# Side-chain replacements in a minibinder for prefoldin subunit 4

The target, prefoldin subunit 4: MQLSKEDEASAGEENEVRREDQEKINRFSRLHQRELVLEELLKGKKKDKEDLEEVSTELELADEDELVPYKIGDTFINLPLSEAQSLLSTSTEEIDAEVSKLEDSMGDLKEELQKLKAALYARFGRSINLEA

The starting design, a 78-residue minibinder: SNSEEEDKAFYADFIENSLIIVNLVQKQLPEDKKLQAELNEFEPWLIKIKETGDLDDKKKGILRELGFKFMAKFFKLI

In silico complex, binder last:
């Protein structure tokens, strides 16, 4: 592969990229990809949470003495209201914990990404701006 | 520590992350024809080094210089 003369000149005019700088670049790219994956996971879990909240609303309208249809997977099973509410409570606690865990992981990830970006800008901010 | 083994691991990681950056910039700036031509030339070069392990000092210099260039483009996108 032959590289352009402009690429060689640009690299020669800046602070030399040290191995530790490149390690930060490498980690940044990996964490950015992980951020994209976590964003999709979190979106899906928040949708699941919204679905549970809709079921909660439906159960508030149910008769205490009658069986209620409760969705499990793709099917419905008729349960006493108290049993349906118990299952809903458990599912809600589980999804809340999953959402909280993902939000914590996302926050930690974004914090590390910001620190890595700031460190690279402190070393190379001029050359990064010139490439823009 | 064993500098040869550490160096080999470092450059293997560098190649992998350079491919990540190339693919992200390719996706985000499709209208920049000059940049796309550069990325389309750089990507198979990276893949070949990944597959063969053939990375001498000249290639390491090229990797550092182009890796930084495309990282800078990537930072402007995010």
């Amino acid at each position: 592969m032959q590289l352009s003369k402009e690429d060689e000149a640009s690299a020669g005019e800046e602070n030399e990229v040290r191995r530790e700088d490149q390690e930060k670049i490498n980690r940044f790219s990996r964490l950015h990809q992980r951020e994209l994956v976590l964003e999709e996971l979190l979106k899906g879990k928040k949708k699941d949470k919204e679905d549970l909240e809709e079921v909660s609303t439906e159960l508030e309208l149910a008769d205490e003495d009658e069986l209620v249809p409760y969705k499990i997977g793709d099917t419905f099973i008729n349960l006493p209201l108290s049993e349906a509410q118990s299952l809903l409570s458990t599912s809600t606690e589980e999804i809340d914990a999953e959402v909280s865990k993902l939000e914590d992981s996302m926050g930690d990830l974004k914090e590390e990404l910001q620190k890595l970006k700031a460190a690279l800008y402190a070393r190379f901010g001029r050359s990064i701006n010139l490439e823009a | 520590s064993n500098s040869e083994e550490e160096d080999k691991a470092f450059y293997a990681d560098f190649i992998e992350n350079s491919l990540i950056i190339v693919n992200l910039v390719q996706k985000q700036l499709p209208e920049d024809k000059k940049l796309q031509a550069e990325l389309n030339e750089f990507e198979p070069w990276l893949i070949k080094i990944k597959e063969t392990g053939d990375l001498d000092d000249k290639k390491k210099g090229i990797l550092r210089e182009l890796g930084f260039k495309f990282m800078a483009k990537f930072f402007k996108l995010i």

Binder helix 1 lies along a largely polar helical stretch of the target, from Arg19 to Gln33. Binder helix 3 meets a more hydrophobic surface that includes target Ile25, Phe28, Leu120, Tyr121, Phe124 and Ile128, with Glu131 on an adjoining loop. All structures and outcomes here are computed rather than measured, so real binding may differ.

## p.Trp45Phe and p.Lys76Thr

What follows from a smaller ring in helix 2 and the loss of a charge in helix 3?

Predicted binding is far weaker. Binder Trp45 rests against target Met1, and binder Lys76 against target Ile128 and Asn129, but the candidate cannot be placed reliably. Neither replacement can be blamed alone, and the starting design stays.

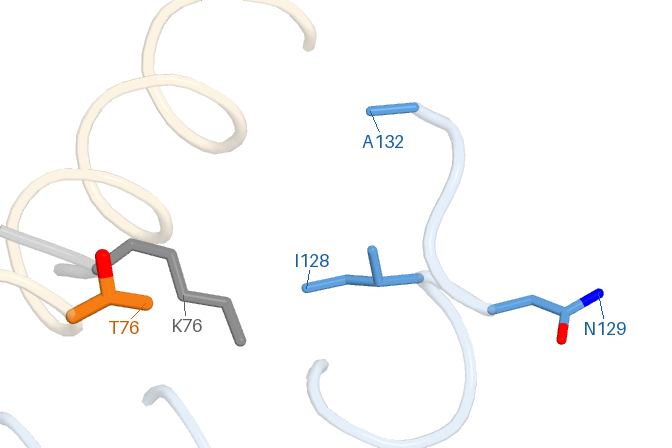
Position 76 in p.Lys76Thr, with the old side chain gray, the new one orange, and target Ile128, Asn129 and Ala132 blue. The close-ups each come from a single predicted structure, whose polar contacts are dashed; the text follows the consensus of the predictions, so the two can differ.

## p.Lys69Ala

How does trimming this helix 3 lysine affect the design?

The predicted effect is strongly negative. Binder Lys69 forms a salt bridge with target Asp7, which alanine cannot do. That loss may explain why no dependable binding arrangement emerges.

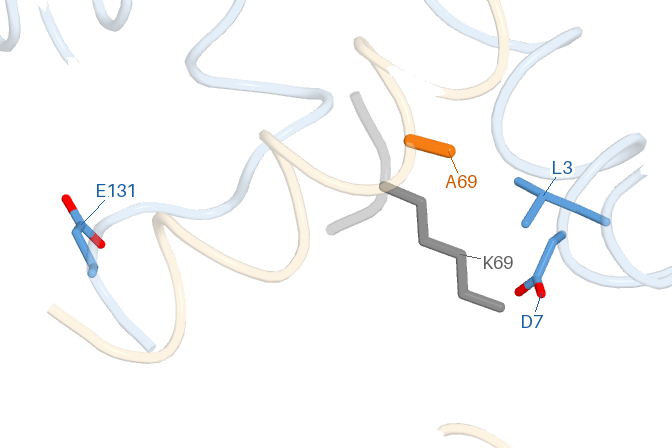
The p.Lys69Ala replacement with target Leu3, Asp7 and Glu131.

## p.Ala72Leu

What does a larger aliphatic side chain do here in helix 3?

It is predicted to be advantageous. Leucine keeps alanine's contacts with target Ile128 and Glu131 and also reaches Ser127, plausibly filling spare room. The binder shifts: its Lys73 gains a salt bridge to target Glu131, while its Glu38 moves away from the like charge of target Asp7. This candidate becomes the best design so far.

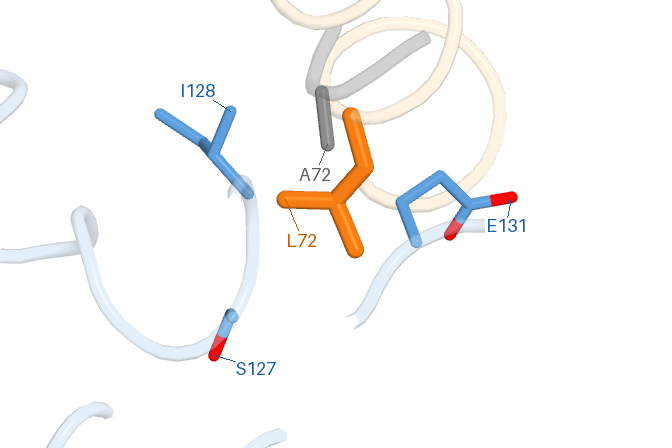
The p.Ala72Leu replacement with target Ser127, Ile128 and Glu131.

## p.Glu6Leu and p.Asp13Ala

What happens when two acidic residues in helix 1 become nonpolar?

The candidate is expected to be a much weaker binder. Beforehand, binder Glu6 makes a backbone hydrogen bond with target Arg19, and binder Asp13 touches target Asn26 and pairs with Arg30. Afterward, the placement is too uncertain to assign contacts, and both replacements are dropped.

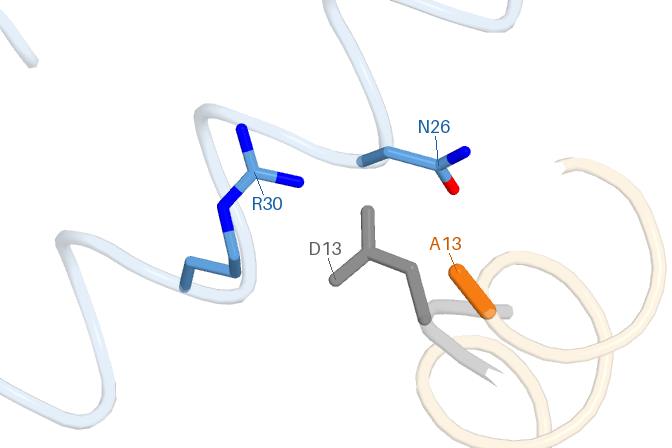
The p.Asp13Ala replacement with target Asn26 and Arg30.

## p.Gly61Met and p.Phe75His

How does helix 3 fare with methionine for glycine and histidine for phenylalanine?

The pair is predicted to be severely damaging. Binder Gly61 has no consistent partner, whereas Phe75 nestles against target Phe28, Leu120 and Ile128. The candidate has no trustworthy placement. Polar histidine may suit that hydrophobic patch poorly, although the methionine could also be responsible.

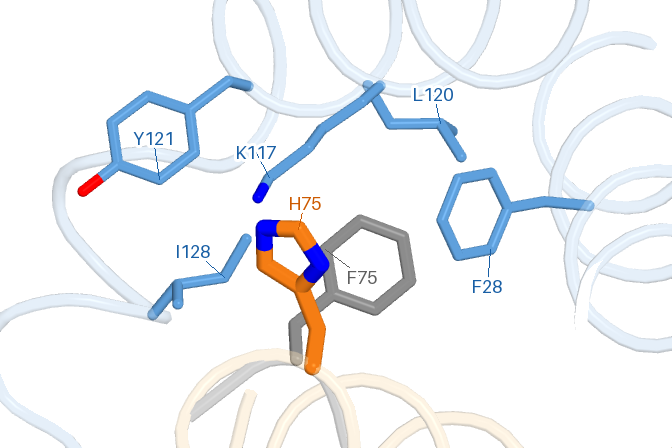
The p.Phe75His replacement, overlaid on the earlier design's pose, with target Phe28, Leu120, Tyr121 and Ile128.

## p.Lys76Ala

What is the effect of alanine near the end of helix 3?

This candidate is predicted to bind far more weakly. Binder Lys76 hydrogen-bonds to the backbone of target Asn129 and Glu131, and without it the complex becomes uncertain. Because this replacement comes alone, it suggests that the long, charged side chain helps secure the target's end.

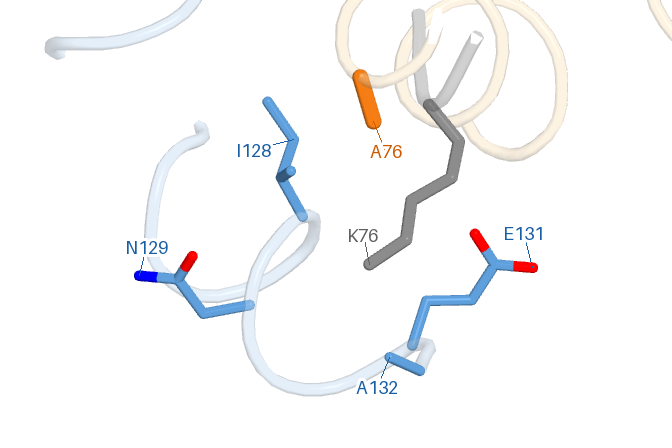
The p.Lys76Ala replacement with target Ile128, Asn129 and Glu131.

## p.Met71Phe and p.Ile78Val

What comes of a new ring in helix 3 and a smaller residue in the terminal loop?

Predicted binding is stronger. Binder Phe71 retains methionine's contact with target Ile25 and adds Leu120. Binder Val78 stays against target Phe28, adding His32 and a backbone hydrogen bond with Lys117. Fuller packing is a likely reason, though the contributions cannot be separated. Both replacements are carried forward.

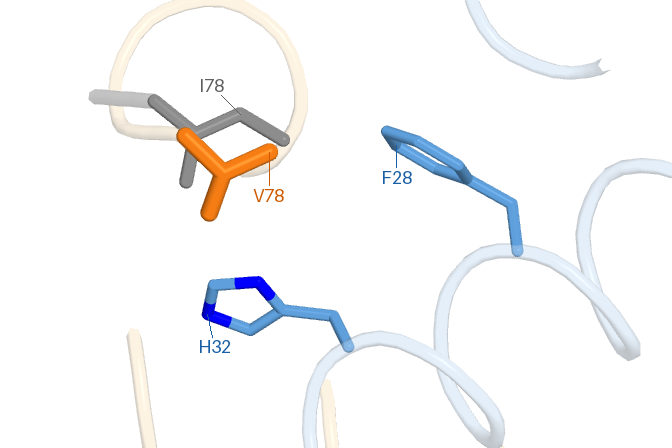
The p.Ile78Val replacement with target Phe28 and His32.

## p.Asn17Ser and p.Phe75Trp

How does a smaller polar residue in helix 1 combine with a larger ring in helix 3?

Together, their predicted effect is positive. Like the asparagine, binder Ser17 hydrogen-bonds to target Asn26 and Ser29, though the bond to the Arg30 backbone goes. Binder Trp75 meets the same target residues as phenylalanine: Phe28, Lys117, Leu120, Tyr121 and Ile128. Elsewhere, binder Ile20 gains target Arg30 and binder Phe71 gains target Phe28, suggesting a closer overall fit. Both replacements enter the best design so far.

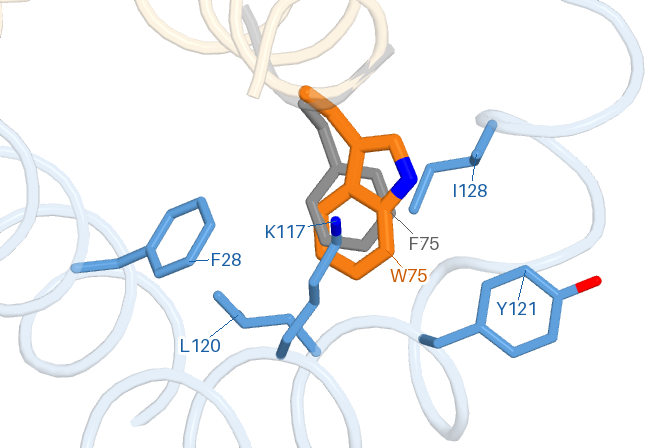
The p.Phe75Trp replacement with target Phe28, Lys117, Leu120, Tyr121 and Ile128.

## p.Lys73Tyr and p.Trp75Asp

What if helix 3 trades a charge for a ring, and a ring for a charge?

The result is expected to be a weaker binder. Position 73 loses its salt bridge to target Glu131, and binder Asp75 only grazes target Lys117, giving up tryptophan's hydrophobic contacts. Either loss could matter, and neither replacement is kept.

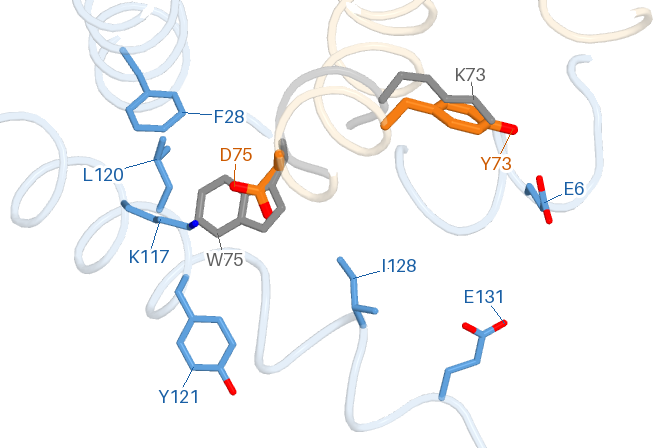
The p.Trp75Asp and p.Lys73Tyr replacements with target Phe28, Lys117, Ile128 and Glu131.

## p.Phe14Tyr and p.Leu24Phe

What do an extra hydroxyl and an extra ring do in helix 1?

They are predicted to be tolerated, with little change. Binder Tyr14 adds a hydrogen bond to the existing contact with target Gln22. Binder Phe24 settles against target His32 and Leu36, which leucine hardly reaches. These added contacts bring no evident benefit, so the best design so far stands.

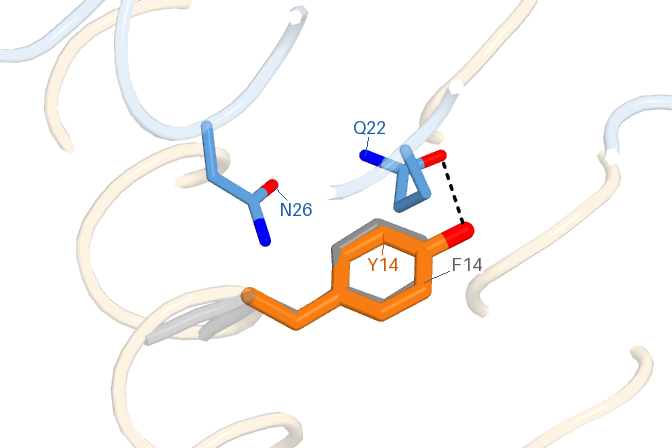
The p.Phe14Tyr replacement with target Gln22 and Asn26.

## p.Lys48Asp and p.Trp75Phe

How does a charge reversal in helix 2 fare alongside a return to phenylalanine?

Predicted binding is about the same. Position 48 has no lasting target contact either way, and binder Phe75 keeps tryptophan's partners except target Leu120. Either ring appears to serve, so the earlier gain need not have come from tryptophan. The design retains Lys48 and Trp75.

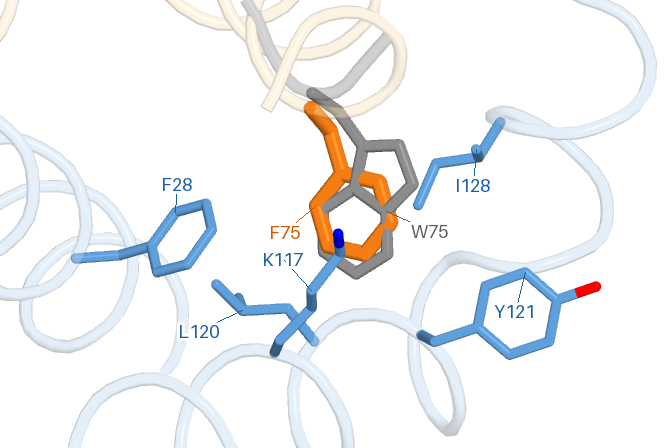
The p.Trp75Phe replacement with target Phe28, Lys117, Leu120, Tyr121 and Ile128.

## p.Leu24Tyr

What does tyrosine do at this helix 1 position?

Its predicted effect is roughly neutral. It lies against target His32 and Leu36 more fully than leucine, but binder Trp75 loses target Leu120, and binder Lys76 loses its packing against target Ile128. The changes may cancel, and leucine stays.

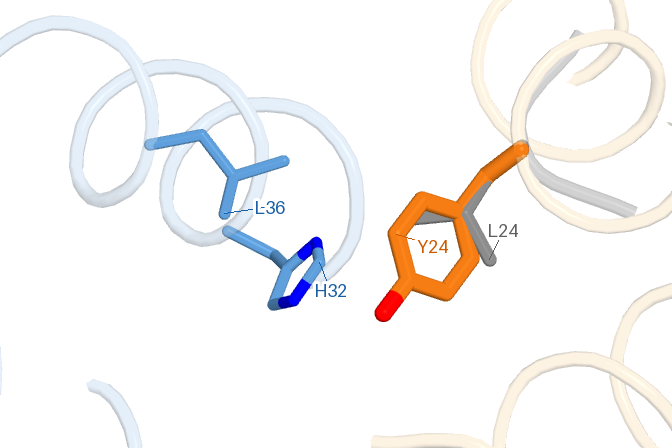
The p.Leu24Tyr replacement with target His32 and Leu36.

## p.Phe10Thr and p.Ser17His

What happens when one helix 1 side chain shrinks and another grows?

The candidate is predicted to bind much more weakly. Binder Phe10 spans target Arg19, Gln22 and Glu23, whereas threonine touches and hydrogen-bonds only to Arg19. Binder His17 reaches target Ile25 and still bonds to Ser29, but loses the hydrogen bond to Asn26. Reduced coverage, crowding at position 17, or both may be responsible.

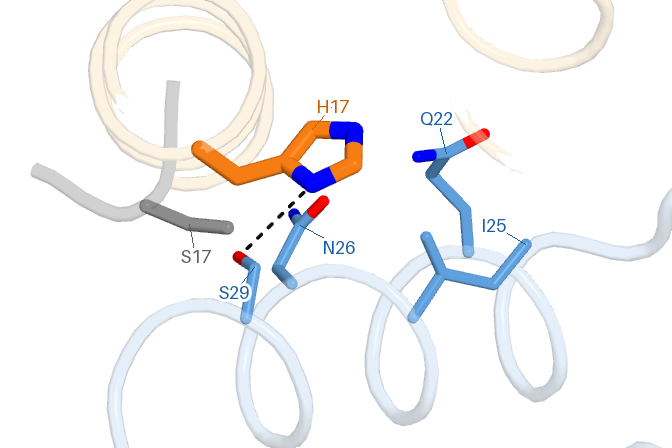
The p.Ser17His replacement with target Gln22, Ile25, Asn26 and Ser29.

## p.Phe74Tyr

How does a hydroxyl on this helix 3 ring change matters?

Predicted binding barely moves. Tyrosine stays against target Phe28 and Ser29, and hydrogen-bonds to His32 where phenylalanine simply touches it. Binder Phe71 and Trp75 both lose target Phe28, perhaps offsetting that bond. The replacement is not kept.

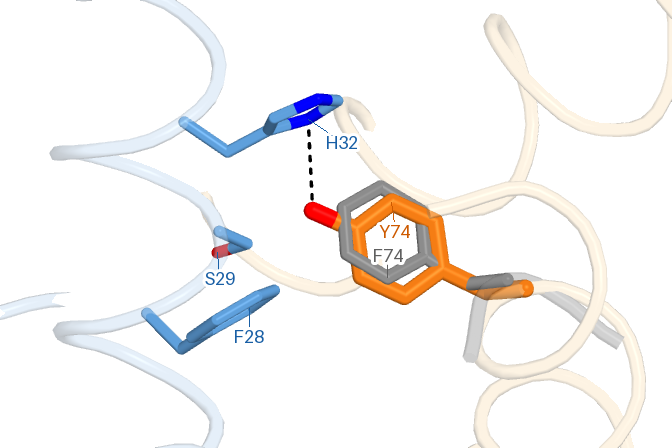
The p.Phe74Tyr replacement with target Phe28, Ser29 and His32.

## p.Asp13Thr

What if this helix 1 acid becomes neutral but stays polar?

The replacement is predicted to be tolerated, without a gain. Threonine loses the salt bridge to target Arg30 yet rests against both Arg30 and Asn26, suggesting that the charge is dispensable. The best design so far keeps aspartate.

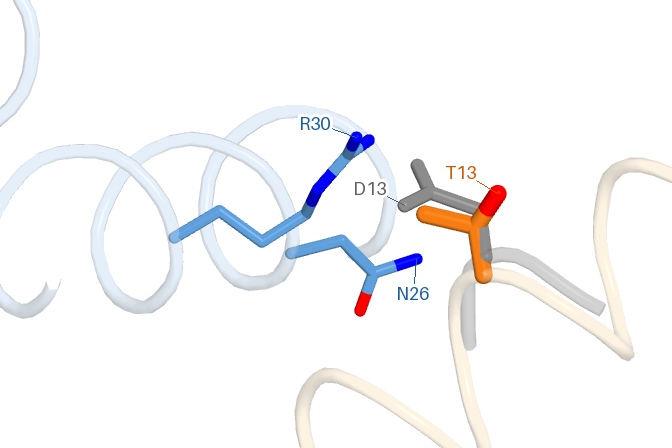
The p.Asp13Thr replacement with target Asn26 and Arg30.

## p.Phe68His and p.Phe74His

How do two histidines compare with two phenylalanines in helix 3?

The predicted effect is sharply negative. Position 68 keeps target Val17 but loses Phe124 and Ser127, while position 74 lets go of target Phe28, Ser29 and His32. The binder also shifts. Smaller, more polar rings probably cover these surfaces less well, though neither is tested alone.

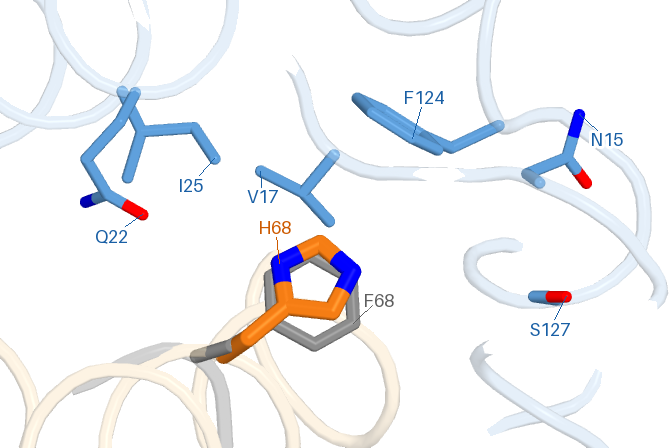
The p.Phe68His replacement with target Val17, Phe124 and Ser127.

## The resulting design and what the target favors

The best design overall carries p.Asn17Ser, p.Met71Phe, p.Ala72Leu, p.Phe75Trp and p.Ile78Val, and is predicted to bind far more tightly than the start.

Its sequence: SNSEEEDKAFYADFIESSLIIVNLVQKQLPEDKKLQAELNEFEPWLIKIKETGDLDDKKKGILRELGFKFFLKFWKLV

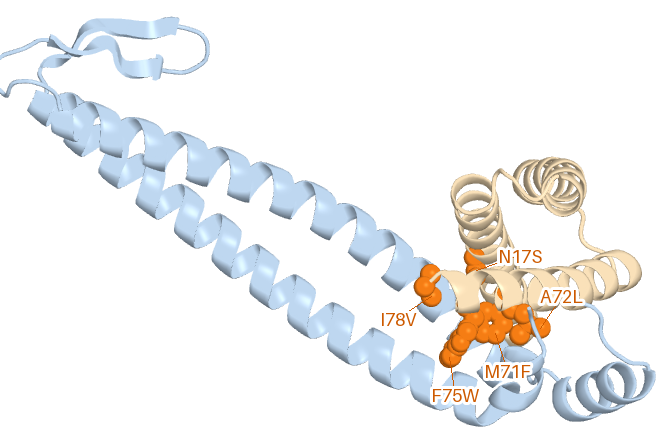
The final complex, with the target pale blue, the binder pale orange, and side chains that differ from the start as orange spheres.

The predictions favor a hydrophobic face on binder helix 3: phenylalanine at 68 and 71, leucine at 72, phenylalanine or tyrosine at 74, and tryptophan or phenylalanine at 75, followed by valine at 78. Lysines at 73 and 76 engage the region around target Glu131. In helix 1, the favored design has phenylalanine at 10 and a small hydrogen-bonding serine at 17, with either aspartate or threonine acceptable at 13.

The predictions argue against alanine for binder Lys76 or Lys69, although the latter is tested only in the starting design. Paired replacements also caution against histidine or aspartate in the aromatic face, and against shrinking position 10 while enlarging 17. Extra bulk at 24 and hydroxyls at 14 or 74 offer no predicted advantage.